Researcher: Which surface does the binder cover on this thioredoxin domain-containing protein from Polynucleobacter?

Target: MKKLLLLISLMCIFIQSGLAQNNSIKNYQKGDWKAVTKPYVGQAVVIHFWGVTCAPCAKEMPQWGKFLAQNKNAKVIFIQVDDVSPDSASKMMSSGGLAGANAYTLASPFDDALRYEIDAKWRGETPMTLLIDKNGKVIRKTGTMDFDKLKQWYLVST

Starting minibinder, 85 residues: PRSRLIELALEFYEENEAYIEEFRRADSEDDYEAADAVQEEINRRRDALFARKGLSDDYEFKFRQQFSQYFFNPDFDLPDFRAAA

Modelled complex:
């Protein structure tokens, strides 16, 4: 009985830890770019940089939710970059239909060095989206997204 | 009454309309090389305006983030304050 109760307790701990990790917004620290992008080498990935205080970003968010609902295999990473609480970012994503999306908030200052590791020419404009195809070719899209063109790009780039 | 951000955006638009319209054309046509090149020129010209106005790096960065809303989001209109005056 004691050994069985211990095994059940250990299983509950592992299950709870795995579920919490899957549903939380992660931290992005300066130096993390390689770790964030490495799992997608050889496949198309979309990396979307946004902010809670960015009015075009807020207007666009429901369209990102619609895009992922209609394209369930699409690999999209959301990185929130303005200096607000993670709860504010989570609320905005949830109201856009993006609860549980692959998401990060900055845990480092949004400075020149952080931007340079992501894209050398990026001056911090949001929204900004990197479209990285299966061959590693990078397109930088500055401003709000045309979601019909995004779908076309994704279908061709996978 | 207009904010300082909007006043600077209107001054910048009047001085650089051709570059902003070229960005919008290139972006709408998926000419990402041209869009990136003109975005670099727009950013250089913004930096020159901010230098003329004596804006600090910290002030310039915050304005740079908010400033971009009016130039790099073609579906996000810059208000026509000339008609409201």
């Amino acid at each position: 009985m004691k050994k069985l109760l211990l095994l059940i307790s250990l299983m509950c701990i592992f299950i709870q830890s795995g579920l919490a990790q899957n549903n939380s917004i992660k931290n992005y620290q300066k130096g993390d770019w390689k770790a964030v992008t490495k799992p997608y080498v050889g496949q198309a990935v979309v990396i979307h940089f946004w902010g809670v205080t960015c009015a075009p970003c807020a207007k666009e968010m429901p369209q990102w939710g619609k895009f992922l609902a209609q394209n369930k295999n699409a690999k999209v990473i959301f990185i929130q970059v303005d200096d607000v609480s993670p709860d504010s970012a989570s609320k905005m994503m949830s109201s856009g239909g993006l609860a549980g999306a692959n998401a990060y908030t900055l845990a480092s200052p949004f400075d020149d060095a952080l931007r340079y590791e992501i894209d050398a020419k990026w001056r911090g404009e949001t929204p900004m989206t990197l479209l990285i195809d299966k061959n590693g070719k990078v397109i930088r899209k500055t401003g709000t997204m045309d979601f019909d063109k995004l779908k076309q790009w994704y279908l061709v780039s996978t | 009454p207009r904010s300082r951000l909007i006043e600077l955006a209107l001054e910048f638009y009047e001085e650089n309309e051709a570059y902003i319209e070229e960005f919008r054309r290139a972006d709408s046509e998926d000419d990402y090389e041209a869009a990136d090149a003109v975005q670099e020129e727009i950013n250089r010209r913004r930096d020159a305006l901010f230098a003329r106005k004596g804006l600090s790096d910290d002030y310039e960065f915050k304005f740079r983030q908010q400033f971009s809303q009016y130039f790099f989001n073609p579906d996000f209109d810059l208000p026509d304050f000339r008609a409201a005056a």

Modeller: It covers the target's I139–T142 strand, the loop bearing K121, R123 and E125, and helical patches around P56 and K149. All structures and binding effects here are computed, not measured.

Researcher: What does the first step, F23Y+Q39E+E40D, do to the binder?

Modeller: It is predicted to be strongly deleterious. D40 gains a salt bridge to the target's K121, but Y23 loosens against T142. E39 reaches R140, yet replaces a hydrogen bond to E125 with a possibly repulsive pairing of acids.

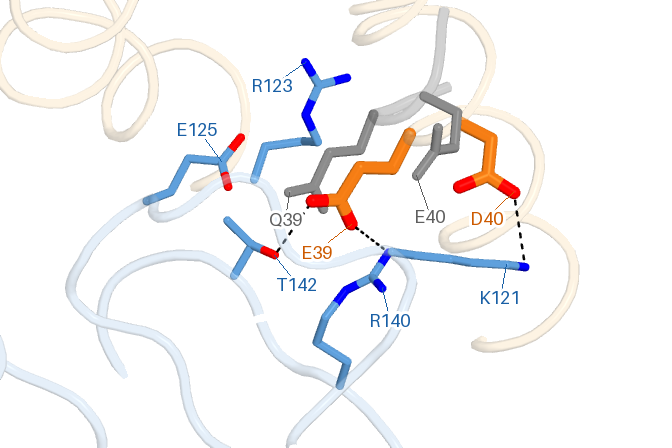
Q39E and E40D near target K121, E125 and R140, with old side chains gray, new ones orange and target residues blue. In every panel, a dashed line is a polar contact in that particular model; some don't hold up in repeat predictions, and the text doesn't count them.

Researcher: And D27T+E40R+R46Y?

Modeller: Strongly deleterious in the prediction, with no reliable placement of the binder. Losing D27's salt bridge to the target's K141 may matter, as may adding arginine near K121 and R140.

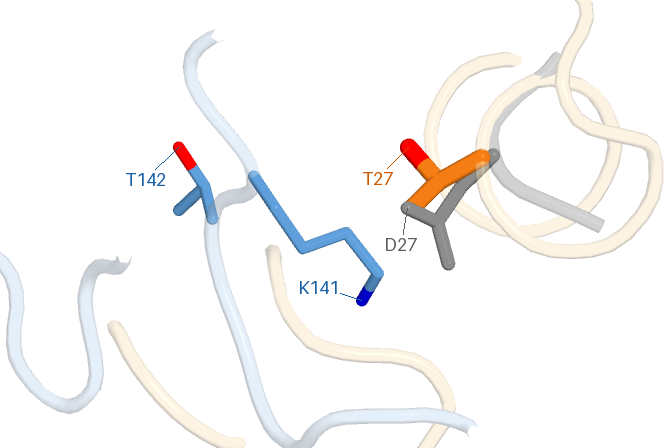
D27T near target K141 and T142, overlaid on the baseline pose.

Researcher: What about D27Y+Q39L+D47W?

Modeller: The predicted effect is severely deleterious, and the binding mode is uncertain. These side chains cannot reproduce the salt bridges to the target's K141 and R123, or Q39's hydrogen bonds to E125 and T142.

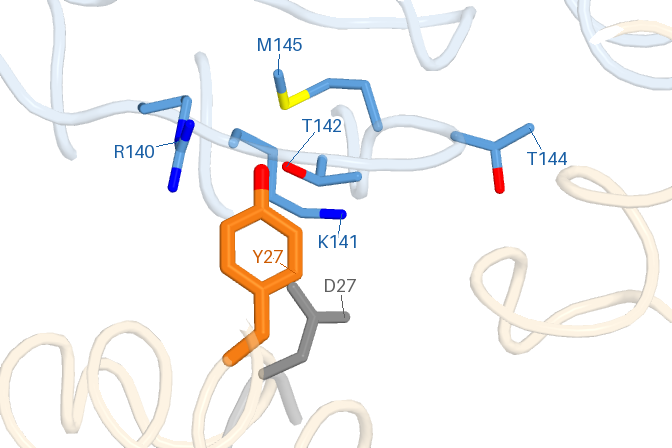
D27Y near target K141 and T142, overlaid on the baseline pose.

Researcher: How does Q39S+S68A+F72Y fare?

Modeller: It is predicted to be strongly deleterious, leaving no dependable complex. All three original residues touch the target's E125, and serine may be too short to replace Q39.

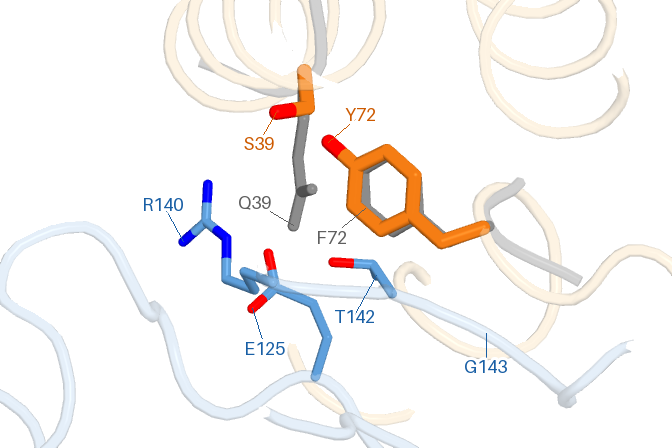
F72Y and Q39S near target E125 and T142, overlaid on the baseline pose.

Researcher: And D36Y+Q39R+Q69V?

Modeller: Expect a strongly deleterious effect, with the arrangement unresolved. D36's salt bridge to the target's R140 becomes impossible, and helix 2 gains two bulky residues that may crowd the strand.

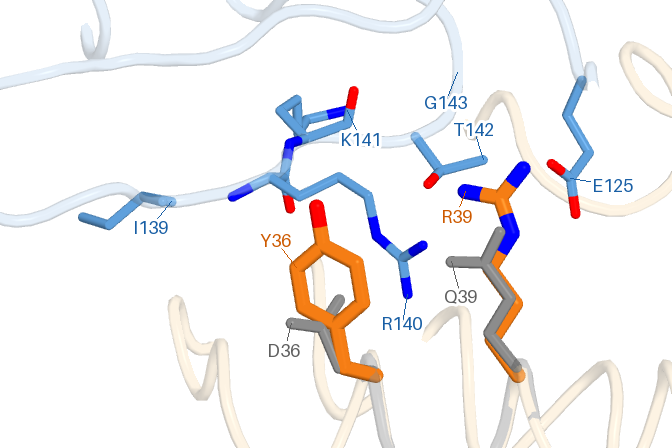
Q39R and D36Y near target E125 and R140, overlaid on the baseline pose.

Researcher: What happens with D27F+F72M+F76N?

Modeller: This is predicted to be highly deleterious, and no convincing fit emerges. It removes the acid paired with the target's K141, plus rings resting against T142 and P56.

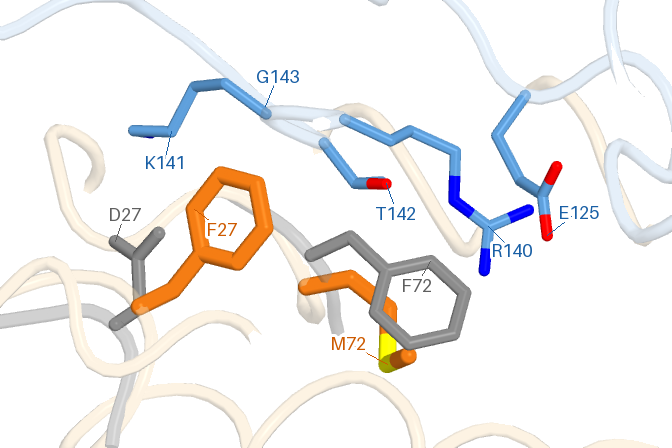
D27F and F72M near target K141 and T142, overlaid on the baseline pose.

Researcher: And E40T+Q65M+F72E?

Modeller: The prediction is strongly deleterious, without a trustworthy structure. E40 and Q65 only graze the target, so suspicion falls on putting an acid where F72 meets the target's E125.

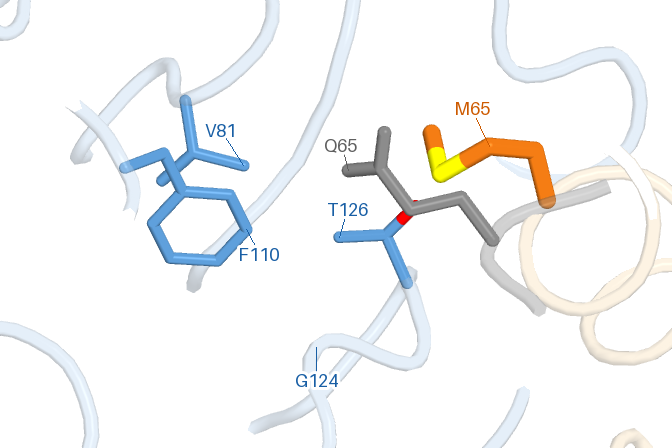
Q65M near target F110 and G124, overlaid on the baseline pose.

Researcher: What does S28I+R64A+F76L do?

Modeller: It is predicted to be deleterious. I28 keeps the backbone hydrogen bond to the target's K149, and A64 removes a positive charge near R115. However, L76 loses the ring's packing against A55, P56 and K59, a plausible cost.

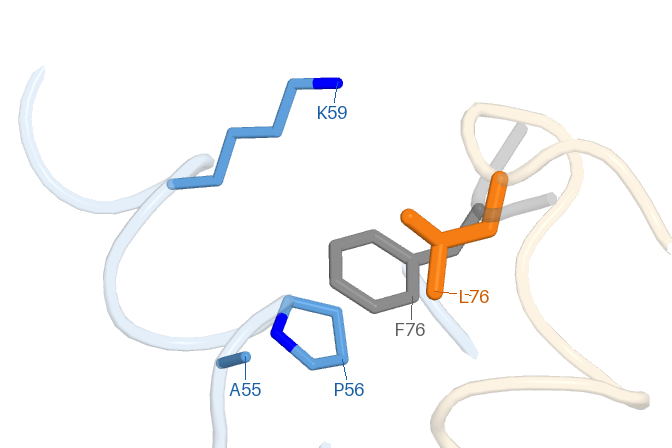
F76L near target A55, P56 and K59.

Researcher: And D30G+Y32W+D77S?

Modeller: This step is predicted to be beneficial and becomes the baseline. Y32, on helix 2, lies against the target's I139, whereas the larger W32 reaches L131, K141, M145 and K149. That nonpolar burial may outweigh losing D30's salt bridge to K149, though no mutation is isolated. S77 makes no lasting contact. The binder also shifts, pairing E33 with K137 and D36 with K121.

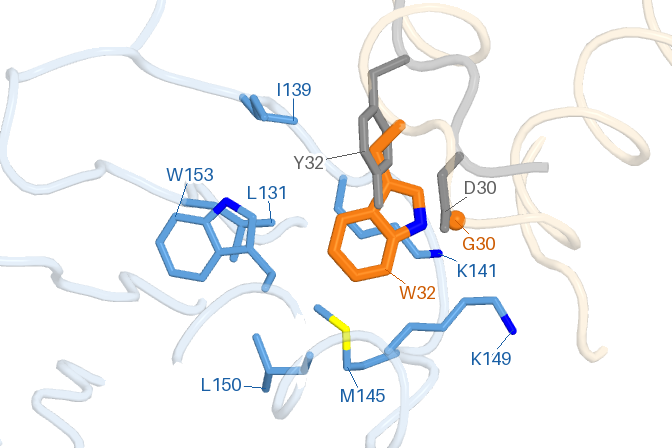
Y32W and D30G near target L131, K141, M145 and K149.

Researcher: From there, what about F23Y+E40D+F81L?

Modeller: Deleterious, according to the prediction. Y23 hydrogen-bonds to the target's T142 backbone, D40 bridges both K121 and R140, and L81 stays off the interface. Possibly offsetting those gains, D36 loses K121, while Q69 and N73 lose bonds to the target's backbone.

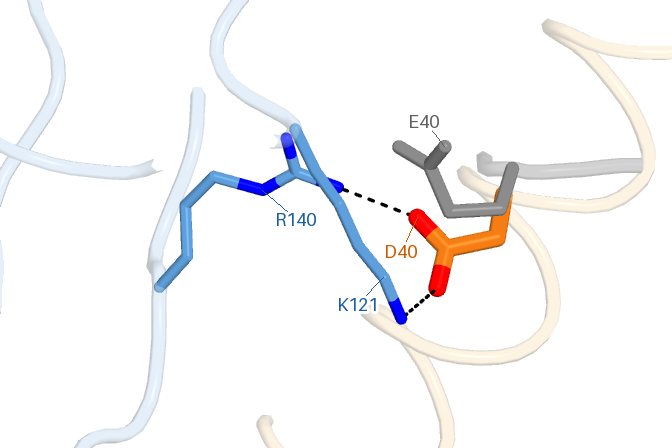
E40D near target K121 and R140.

Researcher: And E33R+D36F+D47R?

Modeller: A strongly deleterious effect is predicted, with no credible docking. Three acids paired with the target's K137, K121, R140 and R123 disappear, and the incoming arginines probably face repulsion.

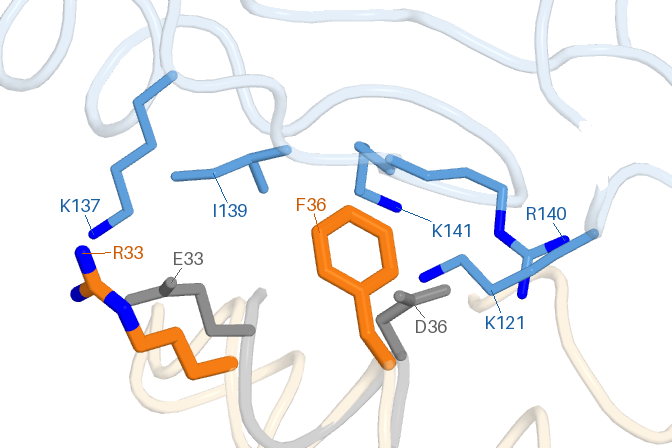
D36F and E33R near target K137 and R140, overlaid on the baseline pose.

Researcher: How about E40D+D57P+Q66L?

Modeller: It is predicted to be deleterious. D40 again gains the target's K121 as D36 loses it, and Q69's bond to T126 disappears. Neither P57 nor L66 steadily touches the target, so the contacts leave the cause unclear.

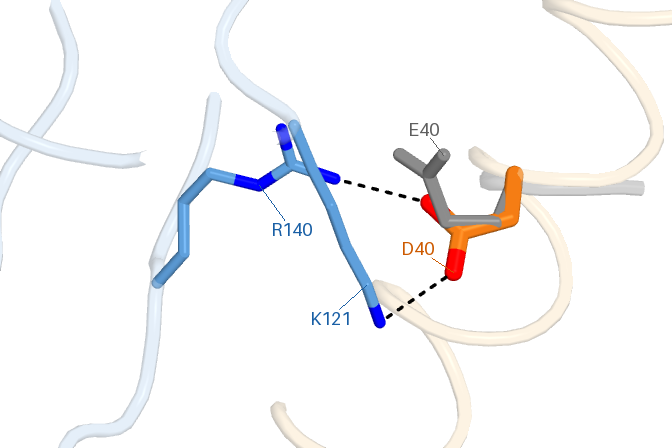
E40D near target K121 and R140.

Researcher: And E33D+Q69N+F72H?

Modeller: The modelled effect is strongly deleterious. D33 loses the salt bridge to the target's K137, and N69 loses the hydrogen bond to T126, suggesting that both are too short. H72 still touches T142, but Q39 lets go of it.

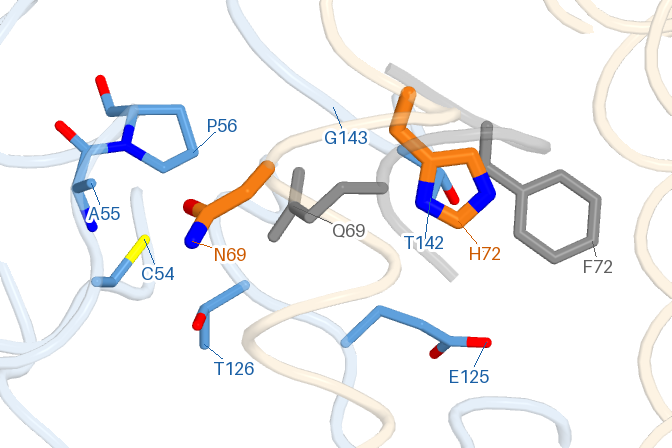
F72H and Q69N near target P56, T126 and T142.

Researcher: What does E40D+N43H+S56T give?

Modeller: A deleterious prediction. H43, on helix 2, adds a hydrogen bond to the target's E125, and T56 stays clear. D40 bridges K121 and R140, but the D36–K121 and Q69–T126 links vanish, perhaps outweighing the gains.

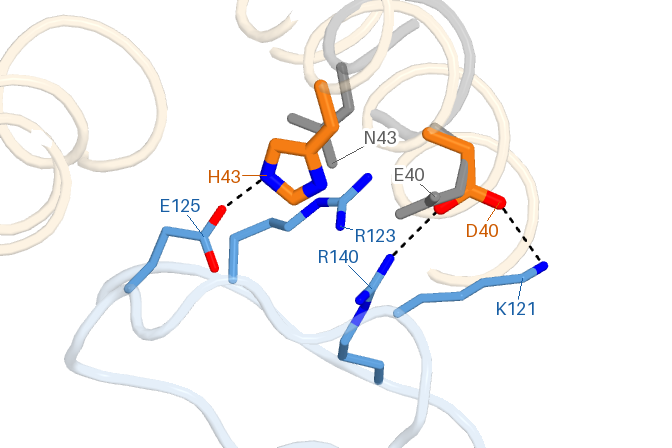
E40D and N43H near target K121, E125 and R140.

Researcher: And D36A+Q39E?

Modeller: The pair is predicted to be deleterious. A36 gives up salt bridges to the target's K121 and R140. E40 and E39 respectively pick them up, but E39 sits beside the acidic E125, and Q69 loses T126.

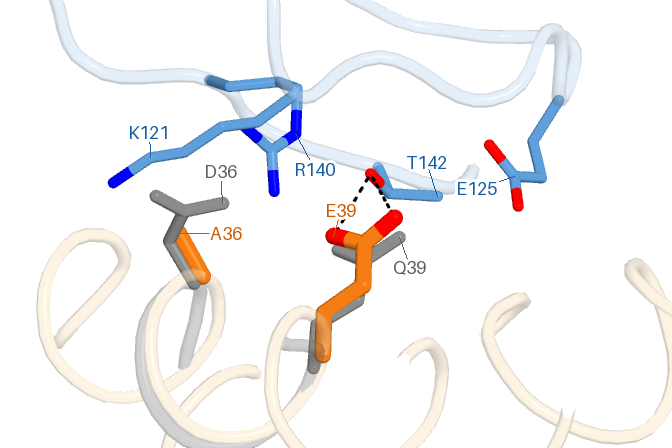
Q39E and D36A near target K121, E125 and R140.

Researcher: What about D36A+E40D?

Modeller: This is predicted to be beneficial and is carried forward. A36 hydrogen-bonds through its backbone to the target's R140, while D40 bridges both K121 and R140, where E40 bridges only R140. Each mutation also appears in deleterious steps, so context seems to matter. Perhaps one well-placed acid serves these partners better than two competing ones.

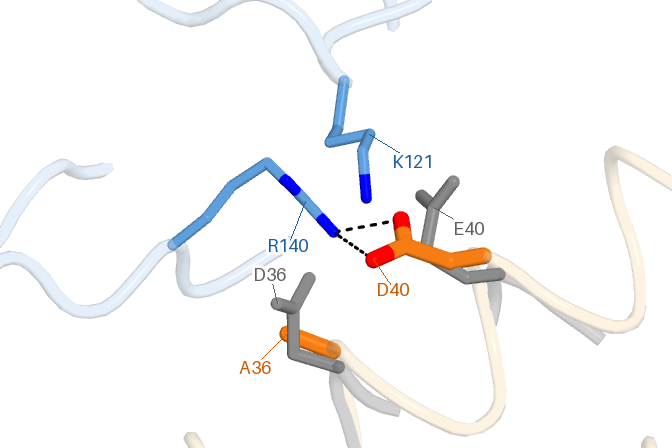
E40D and D36A near target K121 and R140.

Researcher: On that baseline, what about Q39E+N43H+R64I?

Modeller: It is predicted to be neutral, so the baseline stays. E39 bridges to the target's R140 but neighbors E125, to which H43 now hydrogen-bonds. I64 trades a hydrogen bond to R123's backbone for packing, and Q69 loses T126. Gains and losses apparently cancel.

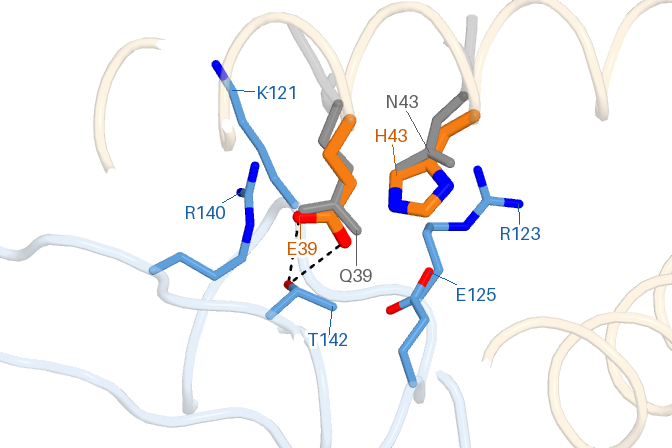
Q39E and N43H near target R123, E125 and R140.

Researcher: And E33W+Q39N?

Modeller: The prediction is strongly deleterious, with the binder's position uncertain. Tryptophan cannot form a salt bridge with the target's K137, and asparagine may be too short to span E125 and T142.

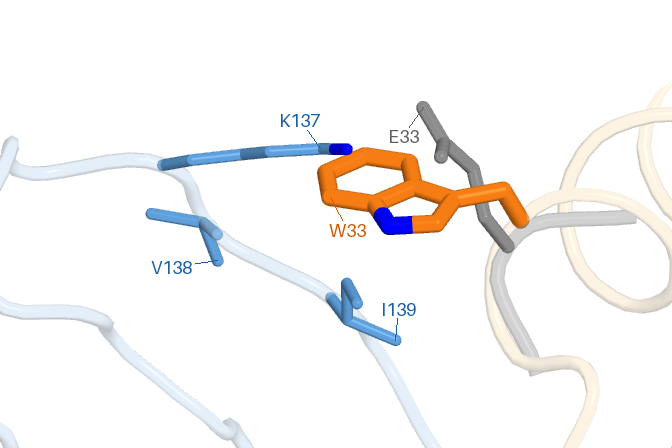
E33W near target K137 and I139, overlaid on the baseline pose.

Researcher: Which design is best overall?

Modeller: The one carrying D30G+Y32W+D36A+E40D+D77S. It is predicted to be far better than the start, with a confidently modelled interface.

Its sequence is: PRSRLIELALEFYEENEAYIEEFRRADSEGDWEAAAAVQDEINRRRDALFARKGLSDDYEFKFRQQFSQYFFNPDFSLPDFRAAA

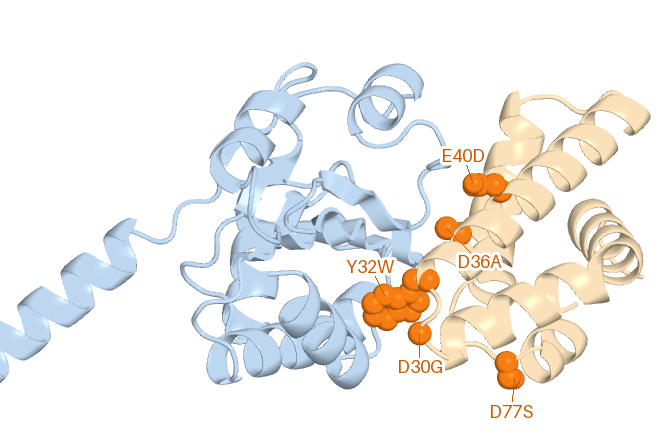
The whole final complex, with the target pale blue, the binder pale orange and side chains that differ from the start as orange spheres.

Researcher: What does this target want from a binder?

Modeller: The predictions favor tryptophan at binder position 32, against the target's L131, M145 and L150, and acids facing its basic residues: D27 for K141, E33 for K137, D47 for R123, and D40, accompanied by a small A36, for K121 and R140. They also favor Q39 bonding to the target's E125 and T142, Q69 reaching the T126 backbone, and keeping F72 and F76. Glutamate at 39 is tolerated in only one combination.

Since the mutations come in groups, individual preferences are inferences. The predictions argue against removing the acids at 27, 33 or 47, shortening 33, 39 or 69, placing bulky rings at 36, and pointing arginines at the target's positive patches.